# Editing a nanobody against PurS

The target was the phosphoribosylformylglycinamidine synthase subunit PurS from Pyrodictiaceae.

Target sequence: MPRHRVLVIVTYKPSARDPEGETLAAELRRLGYTWVQGIRAGKAFIVEVEAETREEAEKLVKEMAHETRLFNPAVHTLLVIPLA

Starting nanobody, numbered sequentially along the chain: QVQLVEYGGGSVQAGGYLRLSCVASGSINDFLRMGWYRQAPGKERELVASISFSGRINYADSVKGRFTISRDNAKNTVYLQMNSLKPEDTAVYYCAATDFDDDEKLYWGQGTQVTVSS

The structures and binding effects here may be plausible, but all were computed and none was measured.

## 1. Arg33Lys/Phe100Glu

We begin with Arg33Lys/Phe100Glu, which sharply reduced predicted binding. In the starting nanobody, Arg33 in CDR1 formed a salt bridge with the target's Glu67, while Phe100 in CDR3 lay against its Lys59 and Lys62. The mutant could not be placed reliably on the target. Lysine keeps the charge but lacks arginine's broad hydrogen-bonding tip, and glutamate gives up a greasy ring, so either edit could have been responsible. The starting design remained the current lead.

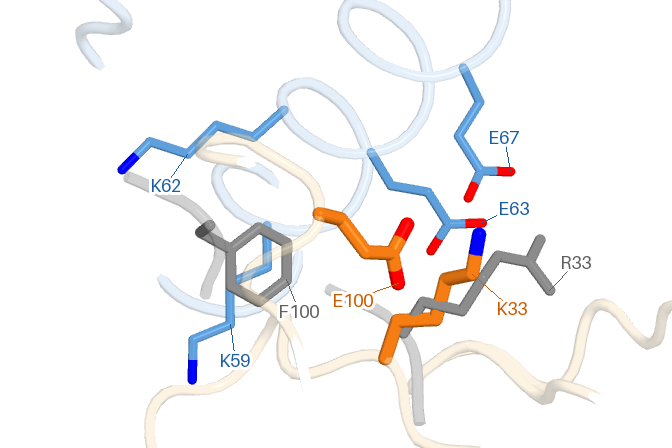
Arg33Lys/Phe100Glu is laid onto the earlier pose near Lys59, Lys62 and Glu67, with old side chains gray, new ones orange and target residues blue. In every panel, a dashed line is a polar contact in that particular model; the text counts only contacts that most of the models share.

## 2. Asp102Ser/Glu104Gly

With Asp102Ser/Glu104Gly in CDR3, predicted binding improved. Neither acid had made a steady contact. Ser102 now rested against Leu78, on a target strand, and hydrogen-bonded to its backbone, while Gly104 just grazed the target's His66.

The neighbors changed partners too. The binder's Asp103 traded a hydrogen bond to His66 for a salt bridge with Lys13, and Asp101 traded its salt bridge with Lys62 for a backbone hydrogen bond to His66. In CDR1, Leu32 reached Glu67, and Asp30 no longer sat near the like-charged Glu55. Shedding two idle charges may have let CDR3 settle differently. This mutant became the current lead.

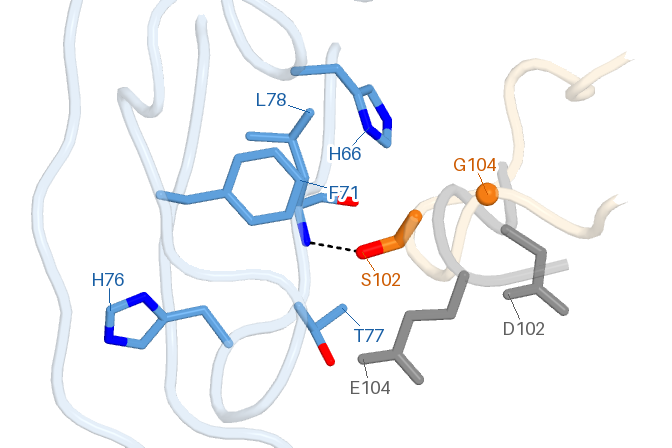
Asp102Ser/Glu104Gly is shown near target His66, Thr77 and Leu78, with the old binder laid onto the new pose.

## 3. Arg33Gly/Phe53Ser

Predicted binding fell steeply with Arg33Gly/Phe53Ser. Consider what was removed: the arginine that paired with the target's Glu67, and a CDR2 ring that covered Glu56, Lys59 and Leu60 on the same helix. No trustworthy pose emerged. Glycine and serine were probably too small to stand in, though we cannot divide the blame.

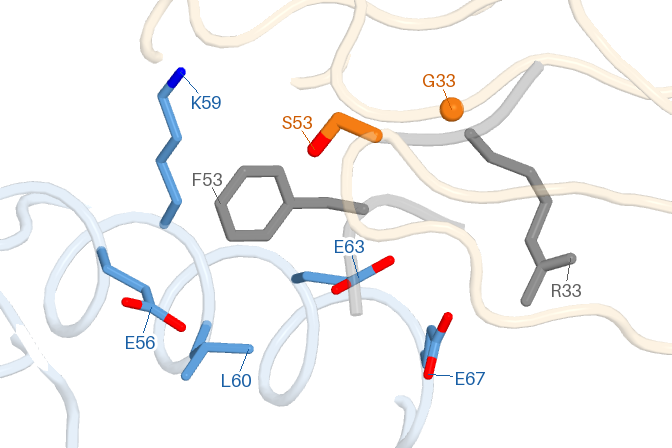
Arg33Gly/Phe53Ser is shown with target Glu56, Lys59, Leu60 and Glu67.

## 4. Ser102Leu/Gly104Tyr

Ser102Leu/Gly104Tyr reduced predicted binding. Leu102 still touched the target's Leu78, but without serine's hydrogen bond, and Tyr104 leaned on His66 and Phe71. Meanwhile the binder lost the bond from Asp101 to His66 and the salt bridge from Asp103 to Lys13. The added bulk apparently did not repay those polar contacts, and the current lead stood.

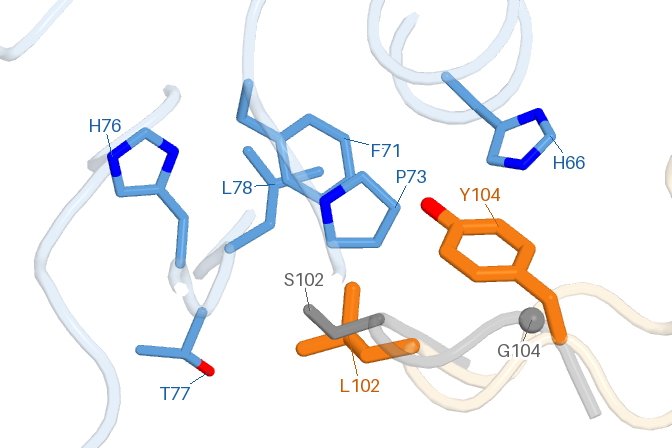
Ser102Leu/Gly104Tyr is shown beside target His66, Phe71 and Leu78.

## 5. Leu32Tyr/Thr98Arg

Next came Leu32Tyr/Thr98Arg, and predicted binding was improved. Tyr32 in CDR1 covered the same target residues as leucine had, Glu63, His66 and Glu67, and neighboring Arg33 now nestled against Glu67 as well as pairing with its charge. A broad ring with a polar tip may suit this polar helix face. Position 98 in CDR3 made no steady contact before or after, so its share is unknown. Both edits passed into the current lead.

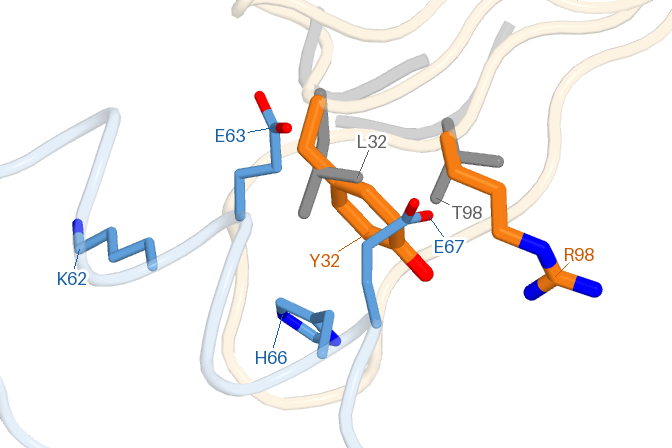
Leu32Tyr/Thr98Arg is shown near target Lys62, Glu63, His66 and Glu67.

## 6. Asp30Phe/Ser102Tyr

Asp30Phe/Ser102Tyr brought a large reduction in predicted binding. In CDR1, Phe30 lay against the target's Lys59 and Lys62, but the aspartate's salt bridge to Lys59 was gone. Tyr102 lost the bond to Leu78 and found no lasting partner. The binder's Phe100 shifted from Lys59 toward His66 and Leu78, and the backbone hydrogen bonds from Asn29 to Lys59 and Asp101 to His66 disappeared. Again, extra packing seemed a poor exchange for polar bonds.

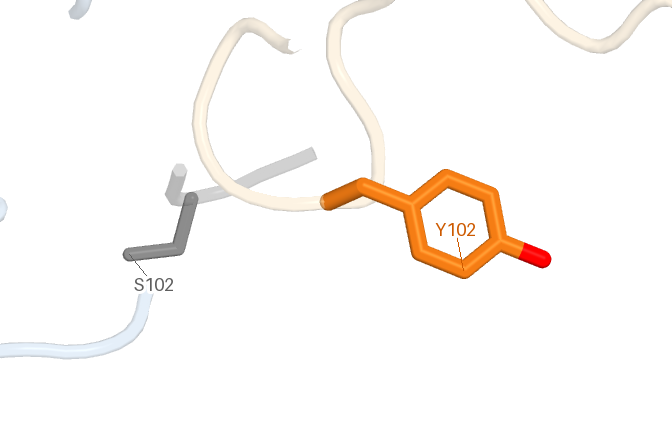
Ser102Tyr is shown with the old binder laid onto the new pose and no target residue close enough to draw.

## 7. Tyr32Thr/Asp101Gly

Predicted binding was reduced by Tyr32Thr/Asp101Gly. The short threonine reached only the target's Glu63, leaving His66 and Glu67. Gly101 kept the hydrogen bond to His66, as a backbone contact can. That points toward lost coverage at position 32, although glycine may also have loosened CDR3.

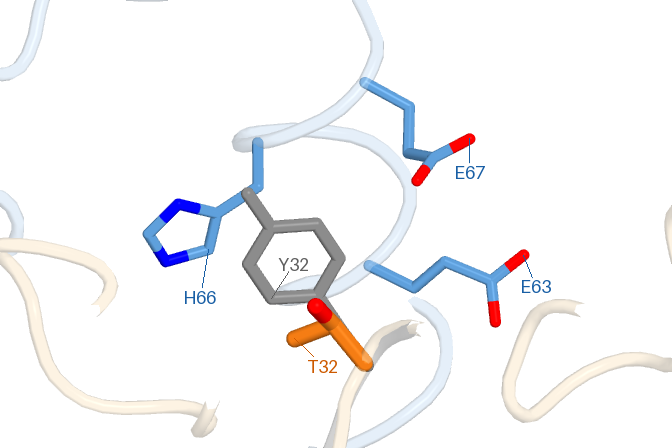
Tyr32Thr is shown against target Glu63, His66 and Glu67.

## 8. Phe53Glu/Ser102Leu

For Phe53Glu/Ser102Leu, predicted binding was greatly reduced. The model found no convincing pose, so we can reason only from the old one. There, glutamate would put a negative charge beside the target's Glu56 and greasy Leu60, while leucine would lack the hydroxyl for bonding to Leu78. Both are plausible costs.

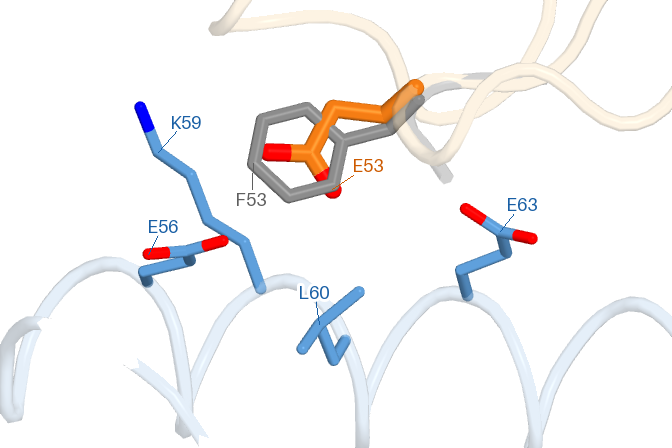
Phe53Glu is laid onto the earlier pose beside target Glu56, Lys59, Leu60 and Glu63.

## 9. Phe100Met/Asp101Thr

Phe100Met/Asp101Thr improved predicted binding. Met100 lay against the target's Lys59 and Lys62, as phenylalanine had, and Thr101 kept the backbone bond to His66. Unchanged contacts cannot explain the gain. Perhaps flexible methionine fitted the lysines' hydrocarbon stems better, or perhaps it helped to drop a charge that no longer had a salt bridge. This mutant took over as the current lead.

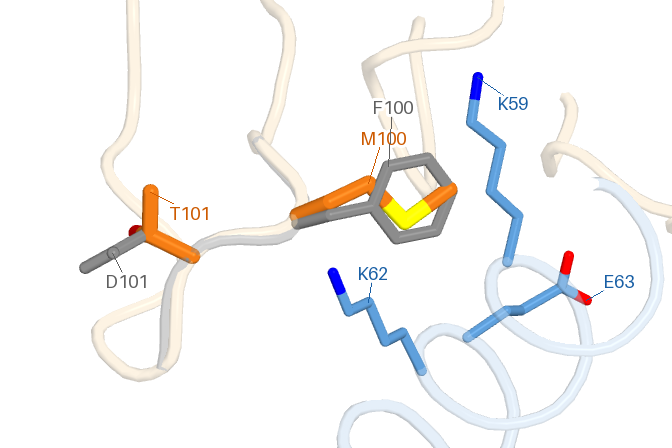
Phe100Met/Asp101Thr is shown near target Lys59, Lys62 and Glu63.

## 10. Ser54His/Asp103Ser

A steep drop in predicted binding followed Ser54His/Asp103Ser. In CDR2, His54 preserved serine's hydrogen bonds to the target's Glu63 and added packing against Leu60 and Glu63. But Ser103 gave up the salt bridge to Lys13 and only brushed His66 and Pro73. The binder's Asn29 also lost its bond to Lys59, and Phe53 left Glu56. The missing charge pair is one suspect, and crowding by histidine is another.

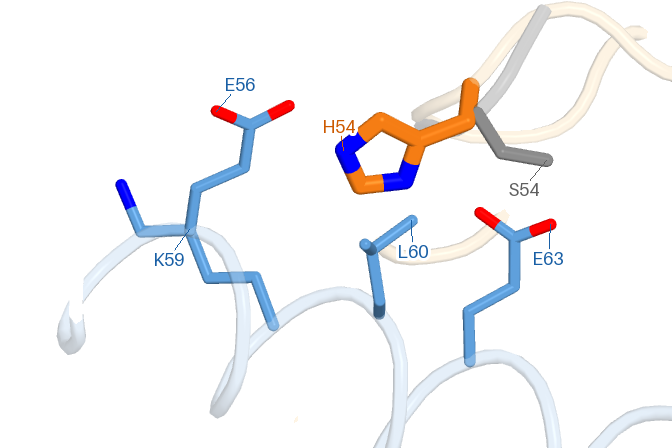
Ser54His is shown with target Glu56, Lys59, Leu60 and Glu63.

## 11. Met100Asp/Ser102Val

Met100Asp/Ser102Val left predicted binding much reduced. You might expect an acid to suit the target's two lysines, yet Asp100 formed no salt bridge and kept contact only with Lys62. Val102 touched Thr77 and Leu78 without the hydrogen bond, and the binder's Asn29 and Phe53 again let go of Lys59 and Glu56, respectively. Together with the earlier glutamate, this suggests that position 100 needs greasy surface more than charge.

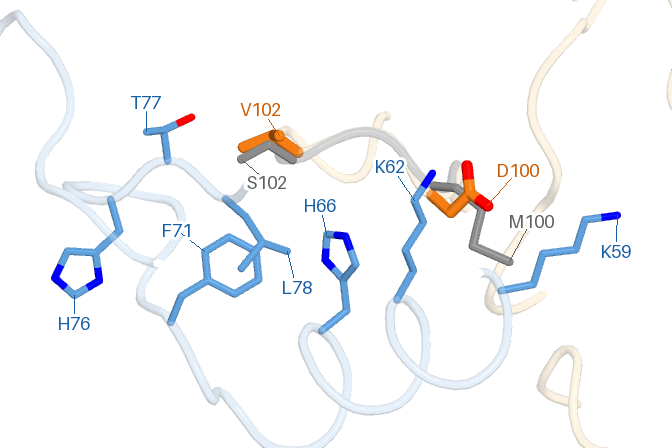
Met100Asp/Ser102Val is shown beside target Lys59, Lys62, Thr77 and Leu78.

## 12. Phe53Lys/Gly104Pro

Phe53Lys/Gly104Pro cut predicted binding heavily. There was no dependable pose to inspect. Lysine would replace the ring covering the target's Leu60 and bring a positive charge near Lys59. Proline would stiffen CDR3 where glycine had only skimmed His66. Either might have upset the fit.

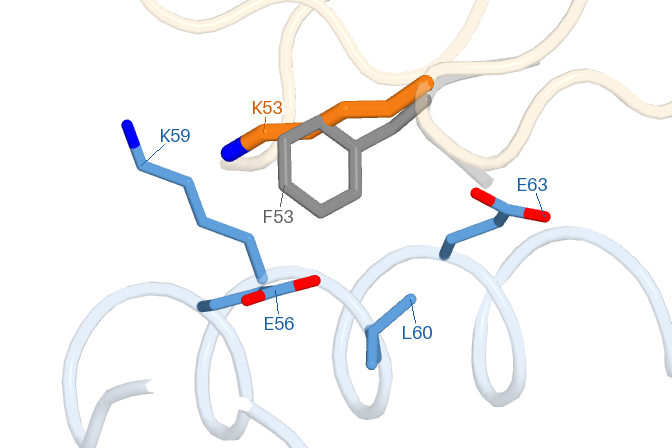
Phe53Lys is laid onto the earlier pose near target Glu56, Lys59, Leu60 and Glu63.

## 13. Tyr32His/Arg56Tyr

With Tyr32His/Arg56Tyr, predicted binding was strongly reduced. His32 kept tyrosine's target partners, Glu63, His66 and Glu67, and even added a hydrogen bond to Glu67. The binder's position 56, in CDR2, stayed at the fringe of Glu63. The visible losses lay elsewhere, between Asn29 and the target's Lys59 and between Phe53 and its Glu56, so the local contacts do not explain the drop.

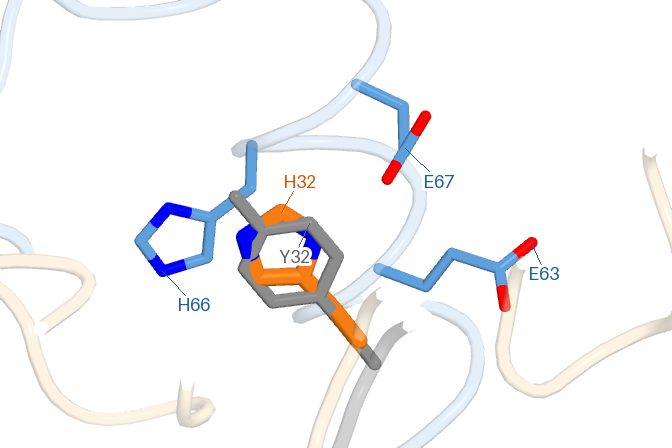
Tyr32His is shown against target Glu63, His66 and Glu67.

## 14. Tyr32His/Gly104Ser

Tyr32His/Gly104Ser also reduced predicted binding by a wide margin. His32 again bonded to the target's Glu67, and Ser104, like glycine, hardly met His66. The binder gained packing from Asp30 on Lys59 and Ser102 on Thr77, but lost Asn29's bond to Lys59. Two poor mutants now shared His32, which suggests, without isolating it, that the smaller, more polar ring was a weak substitute for tyrosine.

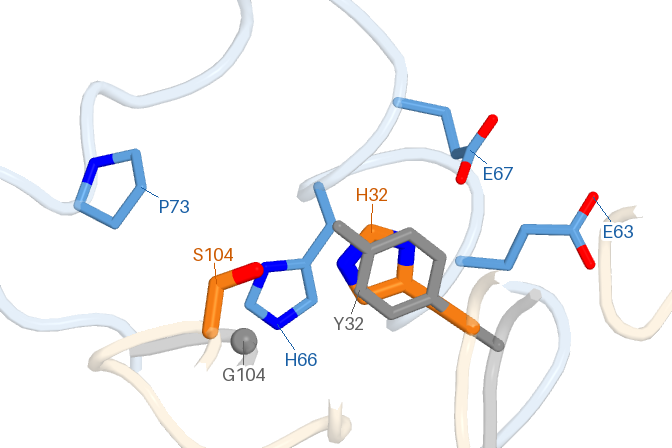
Tyr32His/Gly104Ser is shown near target Glu63, His66, Glu67 and Pro73.

## 15. Phe53Arg/Ser102Ile

Predicted binding dropped far below the current lead with Phe53Arg/Ser102Ile. Arg53 made a salt bridge to the target's Glu56, but it left Leu60 and sat close to the like-charged Lys59. Ile102 made only glancing contacts around Leu78, with no hydrogen bond, and Asn29 lost its bond to Lys59. A patch bearing both charges and a leucine probably suits a neutral ring better than either charge.

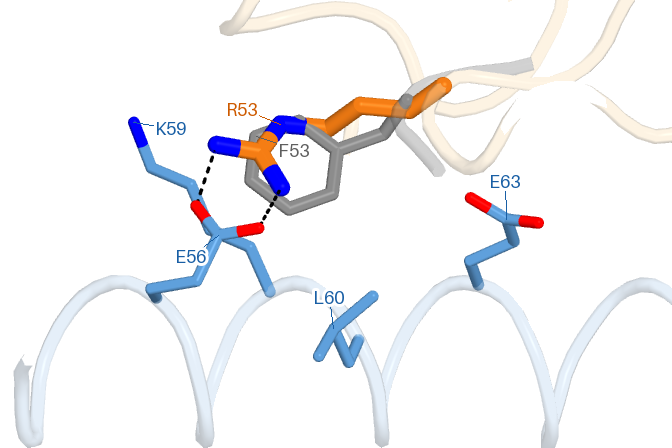
Phe53Arg is shown with target Glu56, Lys59, Leu60 and Glu63.

## 16. Ser54Arg/Met100His

Ser54Arg/Met100His produced a major reduction in predicted binding. The complex could not be modelled with confidence. Arginine may have been too large where serine bonded to the target's Glu63, and histidine may have been too polar for the stems of Lys59 and Lys62.

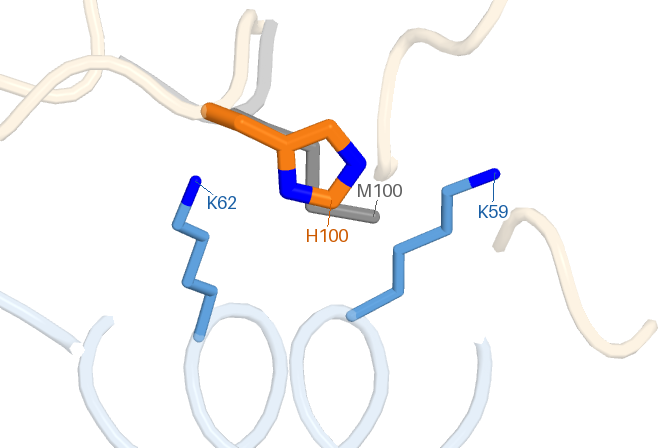
Met100His is shown beside target Lys59 and Lys62.

## 17. Asp30Leu/Ser102Glu

Under Asp30Leu/Ser102Glu, predicted binding was sharply reduced. Leu30 lost the salt bridge to the target's Lys59 and made no steady contact, and Asn29's bond to that lysine went too. Glu102 kept a hydrogen bond to the Leu78 backbone but rested on Thr77 instead. Releasing Lys59 is a likely cost, though the returning charge at 102 may have contributed.

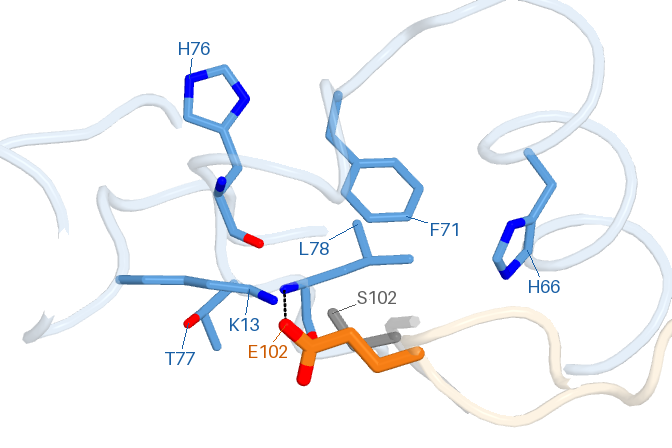
Ser102Glu is shown near target Lys13, His66, Thr77 and Leu78.

## What the predictions favor

The best design was mutant 9, which combined Asp102Ser/Glu104Gly, Leu32Tyr/Thr98Arg and Phe100Met/Asp101Thr. Its predicted binding was greatly improved over the start, and its interface was modelled with confidence.

Final sequence: QVQLVEYGGGSVQAGGYLRLSCVASGSINDFYRMGWYRQAPGKERELVASISFSGRINYADSVKGRFTISRDNAKNTVYLQMNSLKPEDTAVYYCAARDMTSDGKLYWGQGTQVTVSS

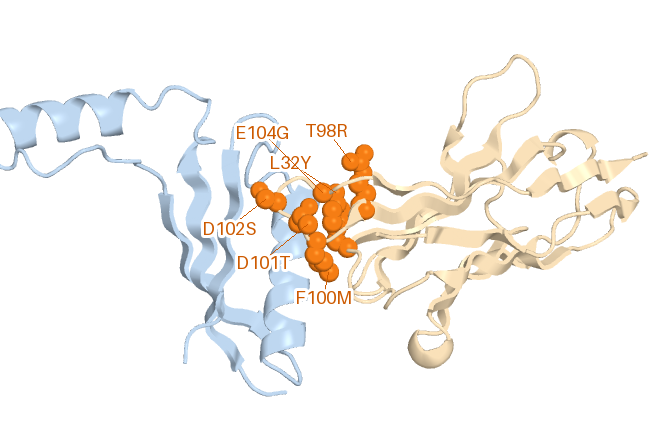
The whole final complex is shown with the target pale blue, the binder pale orange and side chains that differ from the start as orange spheres.

So what did this target want? Edits always came in pairs, so each preference is an inference. Along the target helix, the predictions favored uncharged side chains with plenty of surface: Tyr32 across Glu63, His66 and Glu67, Phe53 over Glu56, Lys59 and Leu60, and Met100 along Lys59 and Lys62.

Around these, they favored matched charges, with the binder's Asp30 on Lys59, Arg33 on Glu67 and Asp103 on Lys13. Small polar Ser52 and Ser54 held the target's Glu63, and the backbone bonds of Asn29 and Thr101 held Lys59 and His66. In CDR3, a small hydrogen-bonding serine at 102 suited the Leu78 strand, with glycine at 104.

The predictions argued against charge at binder positions 53 and 100, threonine or histidine at 32, greasy or bulky residues at 102, and idle acids in CDR3. Above all, they favored keeping the established polar contacts, since no mutant that gave up a salt bridge for extra packing alone came out ahead.